# Fitting a nanobody to a mixed acidic and nonpolar site on a cupredoxin domain

A surface that mixes carboxylates with nonpolar side chains poses a chemical problem: a binder has to cover the nonpolar groups while compensating any charges that it strips of water. The site examined here, on a cupredoxin domain-containing protein from an Alphaproteobacteria bacterium, placed several acidic residues near an arginine, a phenylalanine and small aliphatic side chains. All structures and binding outcomes were computed, and none was tested experimentally.

Target sequence: MSKKFAVVLVGMMSVLAVHAQADDMQQIPLHIKDHAFVPAEVKVPADKKFKLVITNDDDNAAEFESSELNREKVVAGHGEITVFIGPLSAGTYGFYDDFHRDTTGKLVAQP

Starting nanobody: QVQLQESGGGLVQAGGSLRLSCAASGNTISNYAIGWYRQAPGKEREFVAAITRRGRTAYADSVKGRFTISRDNAKNTVYLQMNSLKPEDTAVYYCASYNYRYWGQGTQVTVSS

Here is the predicted structure of the unmutated complex.
Amino acid sequence: MSKKFAVVLVGMMSVLAVHAQADDMQQIPLHIKDHAFVPAEVKVPADKKFKLVITNDDDNAAEFESSELNREKVVAGHGEITVFIGPLSAGTYGFYDDFHRDTTGKLVAQP
Amino acid sequence: QVQLQESGGGLVQAGGSLRLSCAASGNTISNYAIGWYRQAPGKEREFVAAITRRGRTAYADSVKGRFTISRDNAKNTVYLQMNSLKPEDTAVYYCASYNYRYWGQGTQVTVSS
Repeated sequence: MSKKFAVVLVGMMSVLAVHAQADDMQQIPLHIKDHAFVPAEVKVPADKKFKLVITNDDDNAAEFESSELNREKVVAGHGEITVFIGPLSAGTYGFYDDFHRDTTGKLVAQP
Repeated sequence: QVQLQESGGGLVQAGGSLRLSCAASGNTISNYAIGWYRQAPGKEREFVAAITRRGRTAYADSVKGRFTISRDNAKNTVYLQMNSLKPEDTAVYYCASYNYRYWGQGTQVTVSS
């Protein structure tokens, strides 16, 4: 056994670069429950990529749809999806559920 | 307002296929995302498949790879192609739209062994 290898994740540049690339993307939860997005205003990082993890707690299909974000993703009843978003400039970005059109929300991108 | 009517159900042997139709009247189906749901005797209604206005789809895990939902806005109709049918698929199938206010009356699908 050699402790001379950069197998040690602590402080190793090449390992940190790989793990940083794979692990840096923030995951932000969003639930659909009783035909509502929870929360309806979702704080997200500006100028960074992130994952929006959407869990549909309802029996019926739902959707995360936004022309501003150029995203349209269907979530099966009791399903979960991941939506890759960003980087976004600071601001607000609307979305809605096309299966239940009065169900709306927004991402609030903040520095 | 839109009215939805299902058709195409029937009796089929296991491994067989059926195509269900959800025909709209009173409005164009292009204005609606449409879902298919089913209810077997003694069970709660469950999600089967859905299609958005732009044609994005989702499926219950139990039907993925066997069922295909599609829309033909020119015919004002949404279809559910059901392949490799199993006895467990036996149910009344419903289509629904917009806030689940508009449901069809249902079509019986029976899959025999």

Numbering is sequential along each chain rather than by an antibody scheme. Target residues are labelled as such, and all others belong to the nanobody. Each trial was built on, and compared with, the best design so far, called the reference.

## Trial 1

The substitutions were Y to E at position 32, R to K at position 53 and R to F at position 56. Y32, in CDR1, had grazed target R101. In CDR2, R53 had formed a salt bridge with target D98, and R56 another with target E72.

The changes seemed to hurt predicted binding, and the starting design remained the reference. No reliable pose emerged, so contacts could not explain the loss.

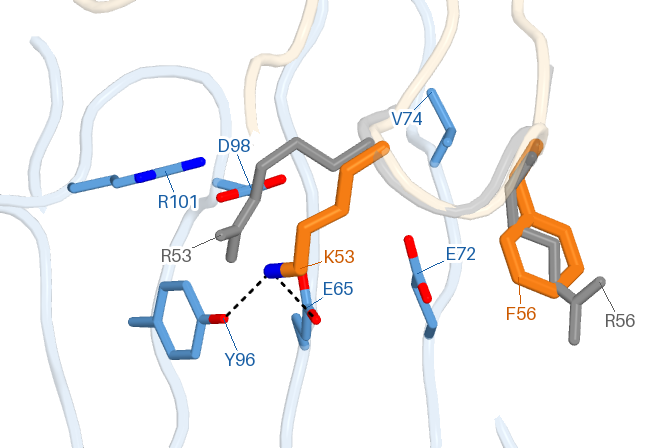
R to K at position 53 and R to F at position 56 near target E72 and D98, with old side chains gray, new ones orange and target residues blue. These views use one predicted model apiece and draw its polar contacts as dashes; some don't hold up in repeat predictions, and the text doesn't count them.

## Trial 2

This trial combined T to S at position 52, R to K at position 53 and Y to N at position 98. T52 had hydrogen-bonded to target E72 and rested against target F99. R53 had engaged target Y96 and D98 and, like Y98 in CDR3, lain against target R101.

In the modelled complex, the variant bound more favorably and became the reference. S52 kept the hydrogen bond, K53 kept the salt bridge to target D98, and N98 hydrogen-bonded to that residue's backbone, although R56 lost its salt bridge. The added backbone bond and less crowding of the positive target R101 may both have helped.

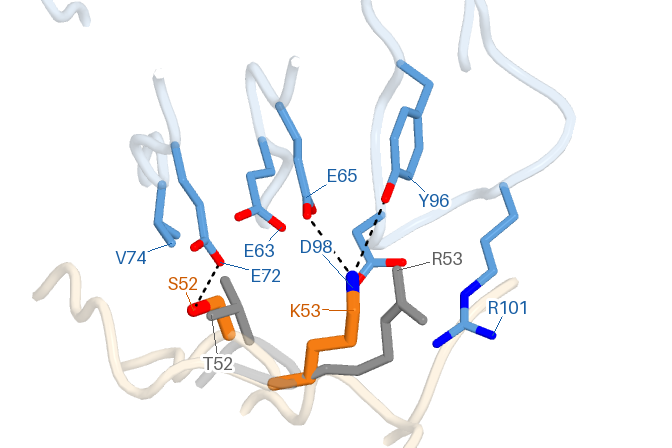
R to K at position 53 and T to S at position 52, with target E72, D98 and R101.

## Trial 3

The variant carried I to W at position 34, K to R at position 53 and N to Q at position 99. I34 had brushed target F99, K53 had paired with target D98, and N99 had contacted target F99 and H100.

Calculations indicated a roughly neutral effect on complex formation, and the reference was retained. Q99 preserved a hydrogen bond between its backbone and that of target F99. R56 regained its salt bridge, but R53 brought positive charge close to target R101, possibly offsetting that gain.

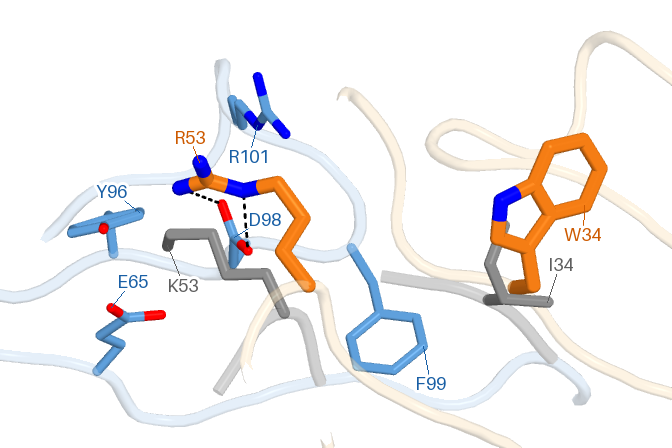
K to R at position 53 and I to W at position 34, with target D98, F99 and R101.

## Trial 4

The substitutions were A to G at position 33, I to M at position 34 and R to F at position 56. A33 had packed against target F99, I34 had scarcely reached it, and R56 had lain against target E72.

The variant was predicted to be a better binder and became the reference. G33 and M34 touched target F99 only lightly, while F56 covered target E72. These contacts did not clearly explain the gain, although a rigid ring may have served better than a flexible arginine lacking a salt bridge.

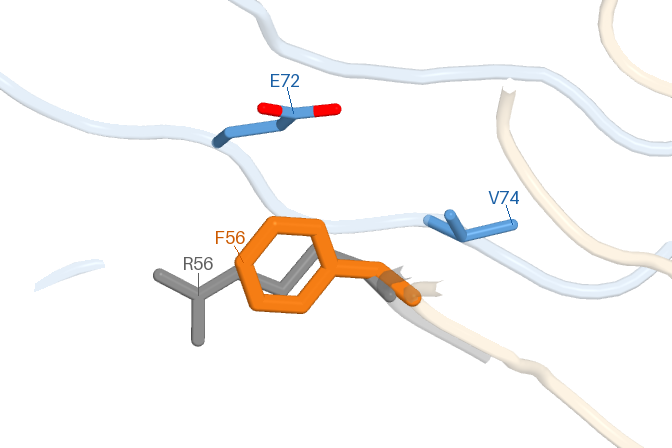
R to F at position 56, with target E72 and V74.

## Trial 5

This trial introduced G to F at position 33, K to E at position 53 and R to V at position 54. G33 had grazed target F99. In the reference, K53 formed salt bridges with target E65 and D98, and R54 with target E65 and E72.

Predicted binding was greatly diminished, and the variant was dropped. It could not be placed with confidence. Plausibly, E53 repelled the target carboxylates and F33 crowded target F99.

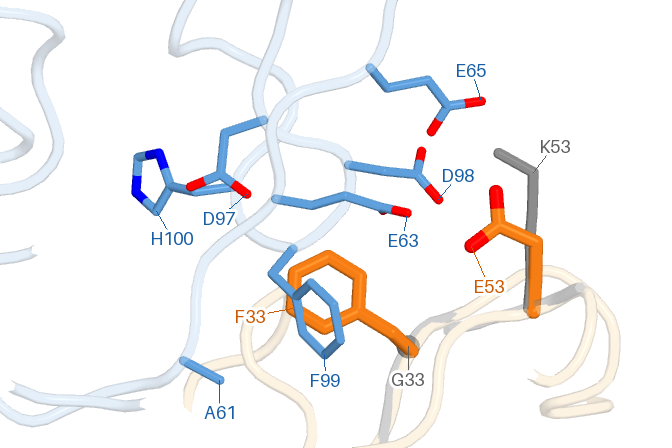
K to E at position 53 and G to F at position 33, laid onto the reference pose near target E65, D98 and F99.

## Trial 6

The variant carried Y to E at position 32, R to N at position 54 and N to E at position 99. Y32 had brushed target R101, R54 had paired with target E65 and E72, and N99 had contacted target F99, H100 and R101.

The changes appeared to help predicted binding, and all were carried forward. N54 exchanged the salt bridges for a hydrogen bond and packing with target E72, while E32 and E99 kept their predecessors' contacts. The new negative charges may have complemented target R101, though neither formed a salt bridge.

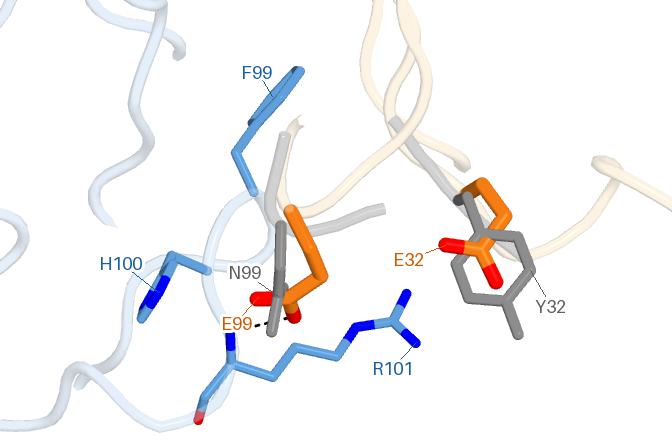
N to E at position 99 and Y to E at position 32, with target F99, H100 and R101.

## Trial 7

The substitutions were K to R at position 53, F to R at position 56 and E to N at position 99. K53 had bridged target E65 and D98, F56 had covered target E72, and E99 had contacted target F99, H100 and R101.

The modelled variant bound less favorably than the reference and was set aside. R53 kept the salt bridges and added a hydrogen bond to target Y96. However, R56 met target E72 without forming an ion pair, and N99 lacked the hydrogen bond to the target R101 backbone. Either could have contributed to the loss.

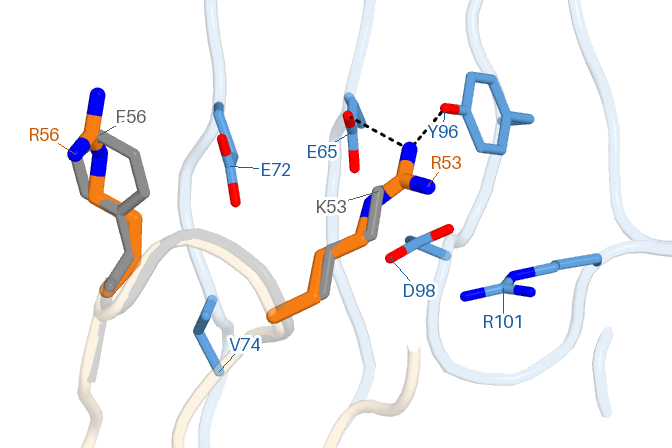
K to R at position 53 and F to R at position 56, with target E65, E72, Y96 and D98.

## Trial 8

This trial combined I to M at position 51, K to V at position 53 and F to M at position 56. I51 had skimmed target F99, K53 had paired with target E65 and D98, and F56 had rested on target E72.

Calculations indicated that complex formation was strongly disfavored, so the reference stood. No dependable pose was found. A short, uncharged valine could not replace the lysine's salt bridges, which was a likely cause.

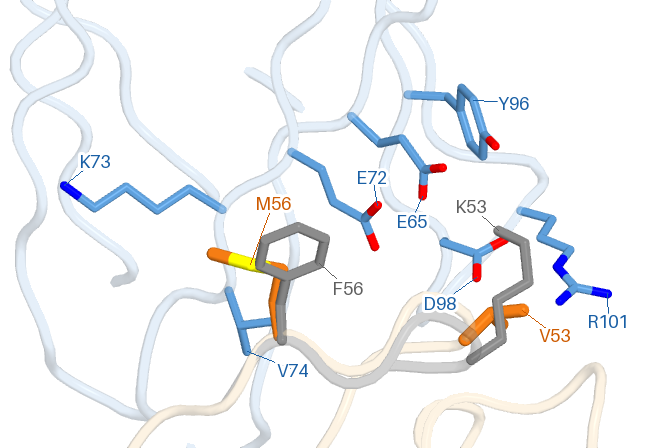
K to V at position 53 and F to M at position 56, laid onto the reference pose near target E65, E72 and D98.

## Trial 9

The variant carried N to R at position 31, G to S at position 33 and N to L at position 54. N31 had made a backbone hydrogen bond with target R101, G33 had grazed target F99, and N54 had hydrogen-bonded to target E72.

It was predicted to be a much worse binder and was discarded. R31 kept the backbone bond, and S33 even gained hydrogen bonds to target E63 and D98. L54, however, covered target E72 without offering a polar partner, and framework E44 approached the like-charged target D59. These costs may have outweighed the added bonds.

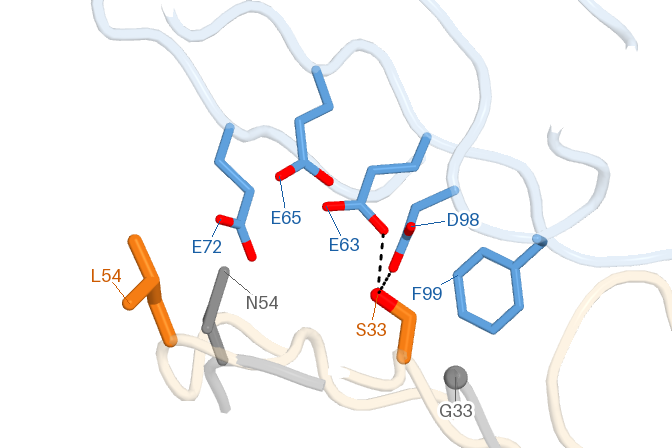
G to S at position 33 and N to L at position 54, with target E63, E72, D98 and F99.

## Trial 10

The substitutions were F to R at position 56, N to Y at position 98 and E to N at position 99. F56 had covered target E72, N98 had bonded to the target D98 backbone, and E99 had contacted target F99, H100 and R101.

The changes seemed to weaken predicted binding and were not kept. R56 and N99 preserved the existing contacts, but Y98 only skimmed target D98, F99 and R101. The missing hydrogen bond was the most visible explanation, although the other substitutions had also featured in the decline of trial 7.

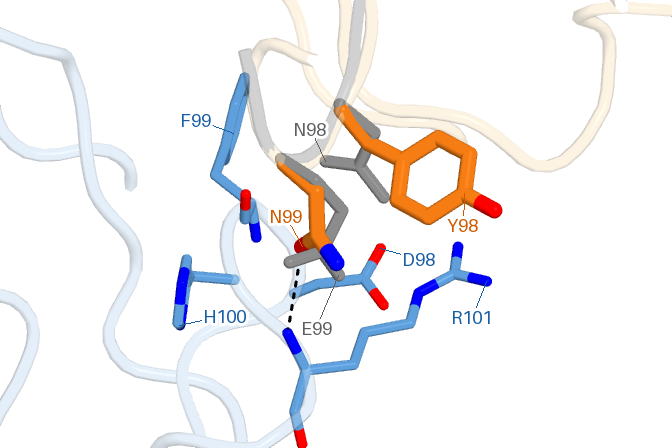
E to N at position 99 and N to Y at position 98, with target D98, F99, H100 and R101.

## Trial 11

This trial introduced K to L at position 53, Y to D at position 59 and E to A at position 99. K53 had bridged target E65 and D98, Y59 had brushed target A76, and E99 had lain along target F99, H100 and R101.

Modelled binding was far less favorable, leaving the reference unchanged. The pose was uncertain, but leucine would have deprived the target carboxylates of their countercharge, as valine would have in trial 8.

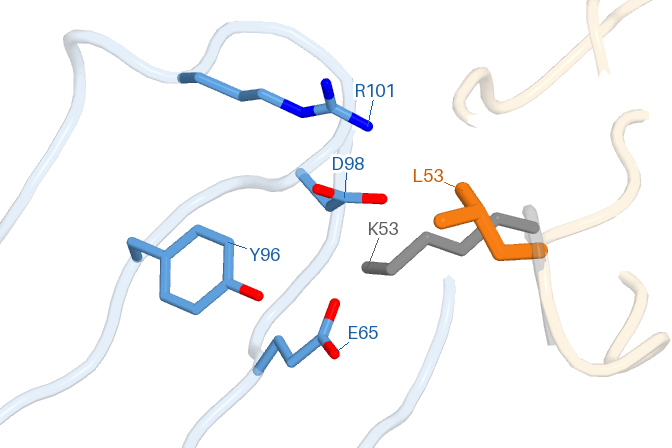
K to L at position 53, laid onto the reference pose near target E65 and D98.

## Trial 12

The variant carried G to Y at position 33, S to L at position 52 and Y to R at position 100. G33 had grazed target F99, and S52 had hydrogen-bonded to target E72. Y100 had packed against target N60 and F99 and bonded to the target A61 backbone.

Calculations strongly disfavored this complex, and the variant was dropped. Without a reliable pose, crowding by Y33, loss of the serine hydroxyl and loss of aromatic packing at position 100 all remained possible causes.

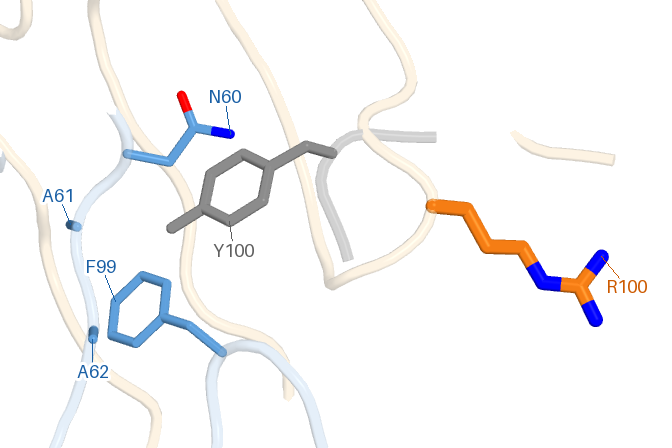
Y to R at position 100, laid onto the reference pose near target N60, A61 and F99.

## Trial 13

The substitutions were K to W at position 53, F to V at position 56 and N to F at position 98. K53 had paired with target E65 and D98, F56 had covered target E72, and N98 had bonded to the target D98 backbone.

The variant was predicted to be a far poorer binder and was not retained. Its placement was unresolved. Bulky rings had replaced two polar partners of target D98, probably a poor exchange beside a charged residue.

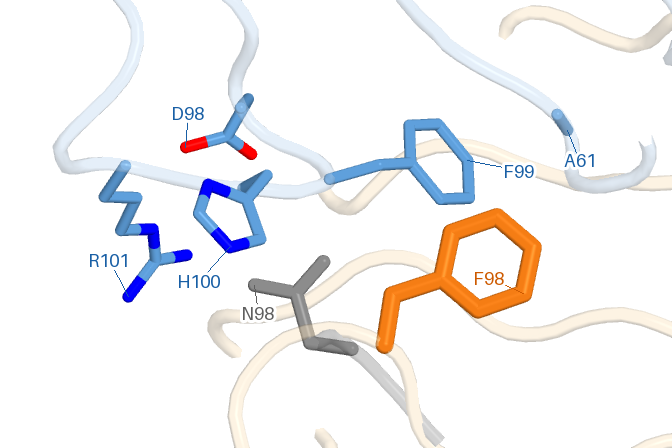
N to F at position 98, laid onto the reference pose near target D98 and F99.

## Trial 14

This trial combined N to G at position 31, K to S at position 53 and E to S at position 99. N31 and E99 had both hydrogen-bonded to target R101, and K53 had bridged target E65 and D98.

Computed binding was sharply diminished, and the reference stood. G31 kept its backbone bond, but S53 offered only a hydrogen bond to target D98. S99 lacked the bond to target R101, and S52 lost its bond to target E72. A short neutral donor apparently could not stand in for lysine, although that substitution was not isolated.

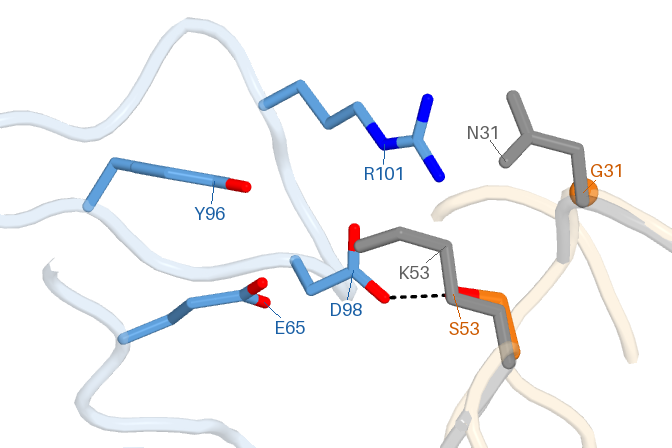
K to S at position 53 and N to G at position 31, with target E65, D98 and R101.

## Trial 15

The variant carried G to S at position 33, N to L at position 98 and E to Q at position 99. G33 had brushed target F99, N98 had bonded to the backbone of target D98, and E99 to those of target F99 and R101.

The changes appeared to hurt predicted binding badly and were discarded. S33 bonded to target D98, while L98 and Q99 merely rested against target F99 and R101, respectively. Y37 and Y100 lost their hydrogen bonds to target A61, and F47 its contact with target G77, suggesting a wider shift of the interface.

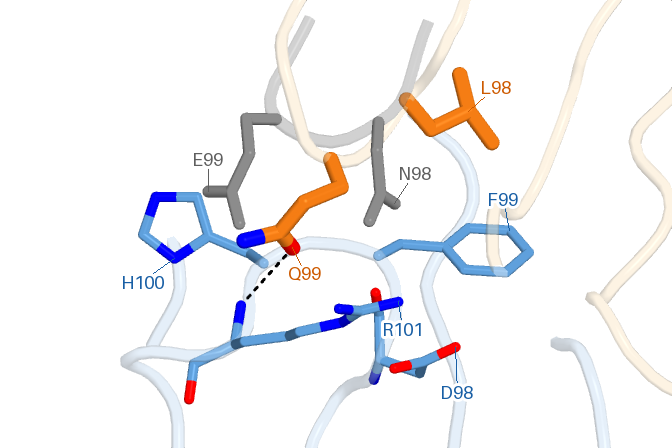
E to Q at position 99 and N to L at position 98, with target D98, F99 and R101.

## Trial 16

The substitutions were A to S at position 50, K to Y at position 53 and N to P at position 98. A50 had packed against target F99, K53 had paired with target E65 and D98, and N98 had bonded to the target D98 backbone.

In the model, the variant bound much less favorably than the reference, which was kept. No trustworthy pose emerged. Tyrosine lacks the lysine's charge and proline cannot donate a hydrogen bond, so both interactions were probably disrupted.

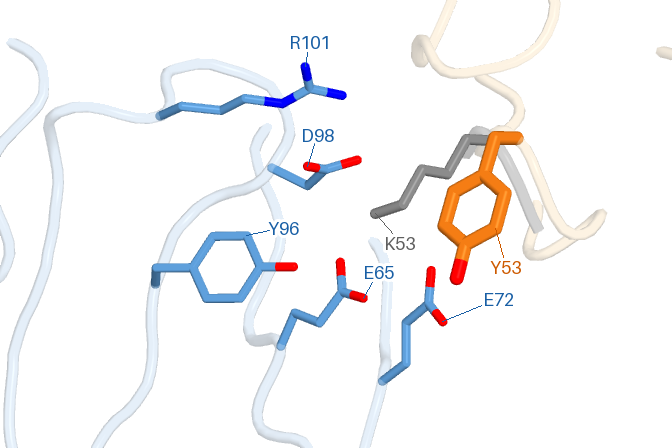
K to Y at position 53, laid onto the reference pose near target E65, Y96 and D98.

## Trial 17

This trial introduced G to L at position 33, A to L at position 58 and Y to G at position 100. G33 had grazed target F99, A58 had sat against target V74 and A76, and Y100 had contacted target N60, A61 and F99.

Calculations indicated much less favorable complex formation, and the variant was set aside. It could not be positioned reliably. The leucines may have overfilled tight spaces, while glycine removed the tyrosine's packing surface.

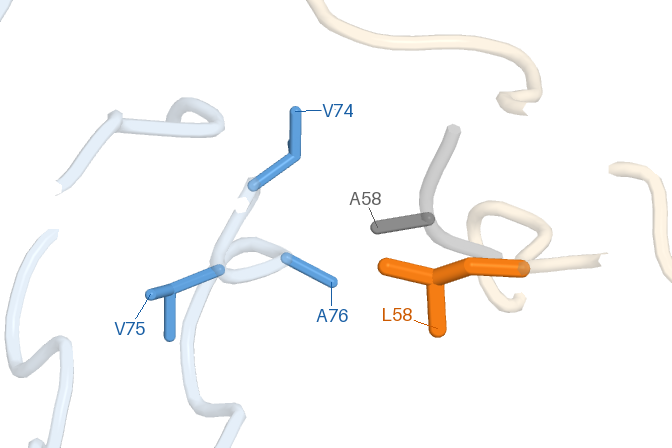
A to L at position 58, with target V74, V75 and A76.

## The resulting design and its interface

The best design came from trial 6 and included the substitutions of trials 2 and 4. It was predicted to bind far better than the starting nanobody, with a confidently modelled interface.

Final nanobody: QVQLQESGGGLVQAGGSLRLSCAASGNTISNEGMGWYRQAPGKEREFVAAISKNGFTAYADSVKGRFTISRDNAKNTVYLQMNSLKPEDTAVYYCASNEYRYWGQGTQVTVSS

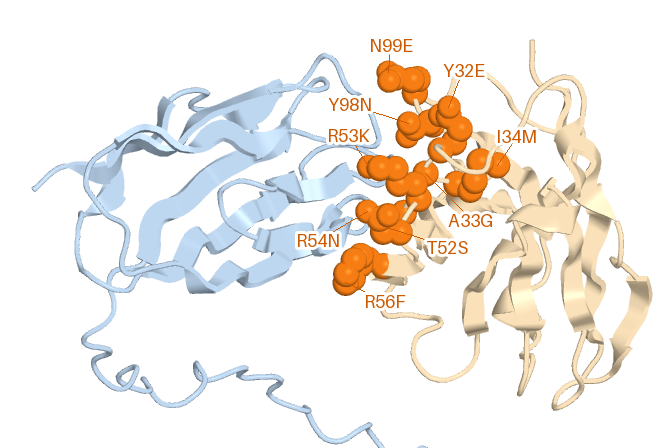
The whole final complex, with the target pale blue, the nanobody pale orange and side chains that differ from the start as orange spheres.

Because substitutions always came in groups, preferences at single positions remained inferences. The predictions most consistently favored a positive residue at position 53, facing target E65 and D98. Lysine was retained and arginine seemed tolerable, whereas every variant with a neutral or acidic replacement fared far worse. Around target E72, neutral partners sufficed: hydrogen bonds from S52 and N54, and packing from F56.

In CDR3, the predictions favored hydrogen bonds to the target backbone, made by N98, E99 and the aromatic Y100, with support from N31 in CDR1 and framework Y37. Nonpolar contact came from F47 against target A61, A76 and G77, from A50 against target F99, and from A58 against target V74 and A76. The predictions disfavored combinations that put anything larger than alanine at position 33, placed leucine at position 52, 54 or 58, gave up the hydrogen bond at position 98, or removed the tyrosine at position 100.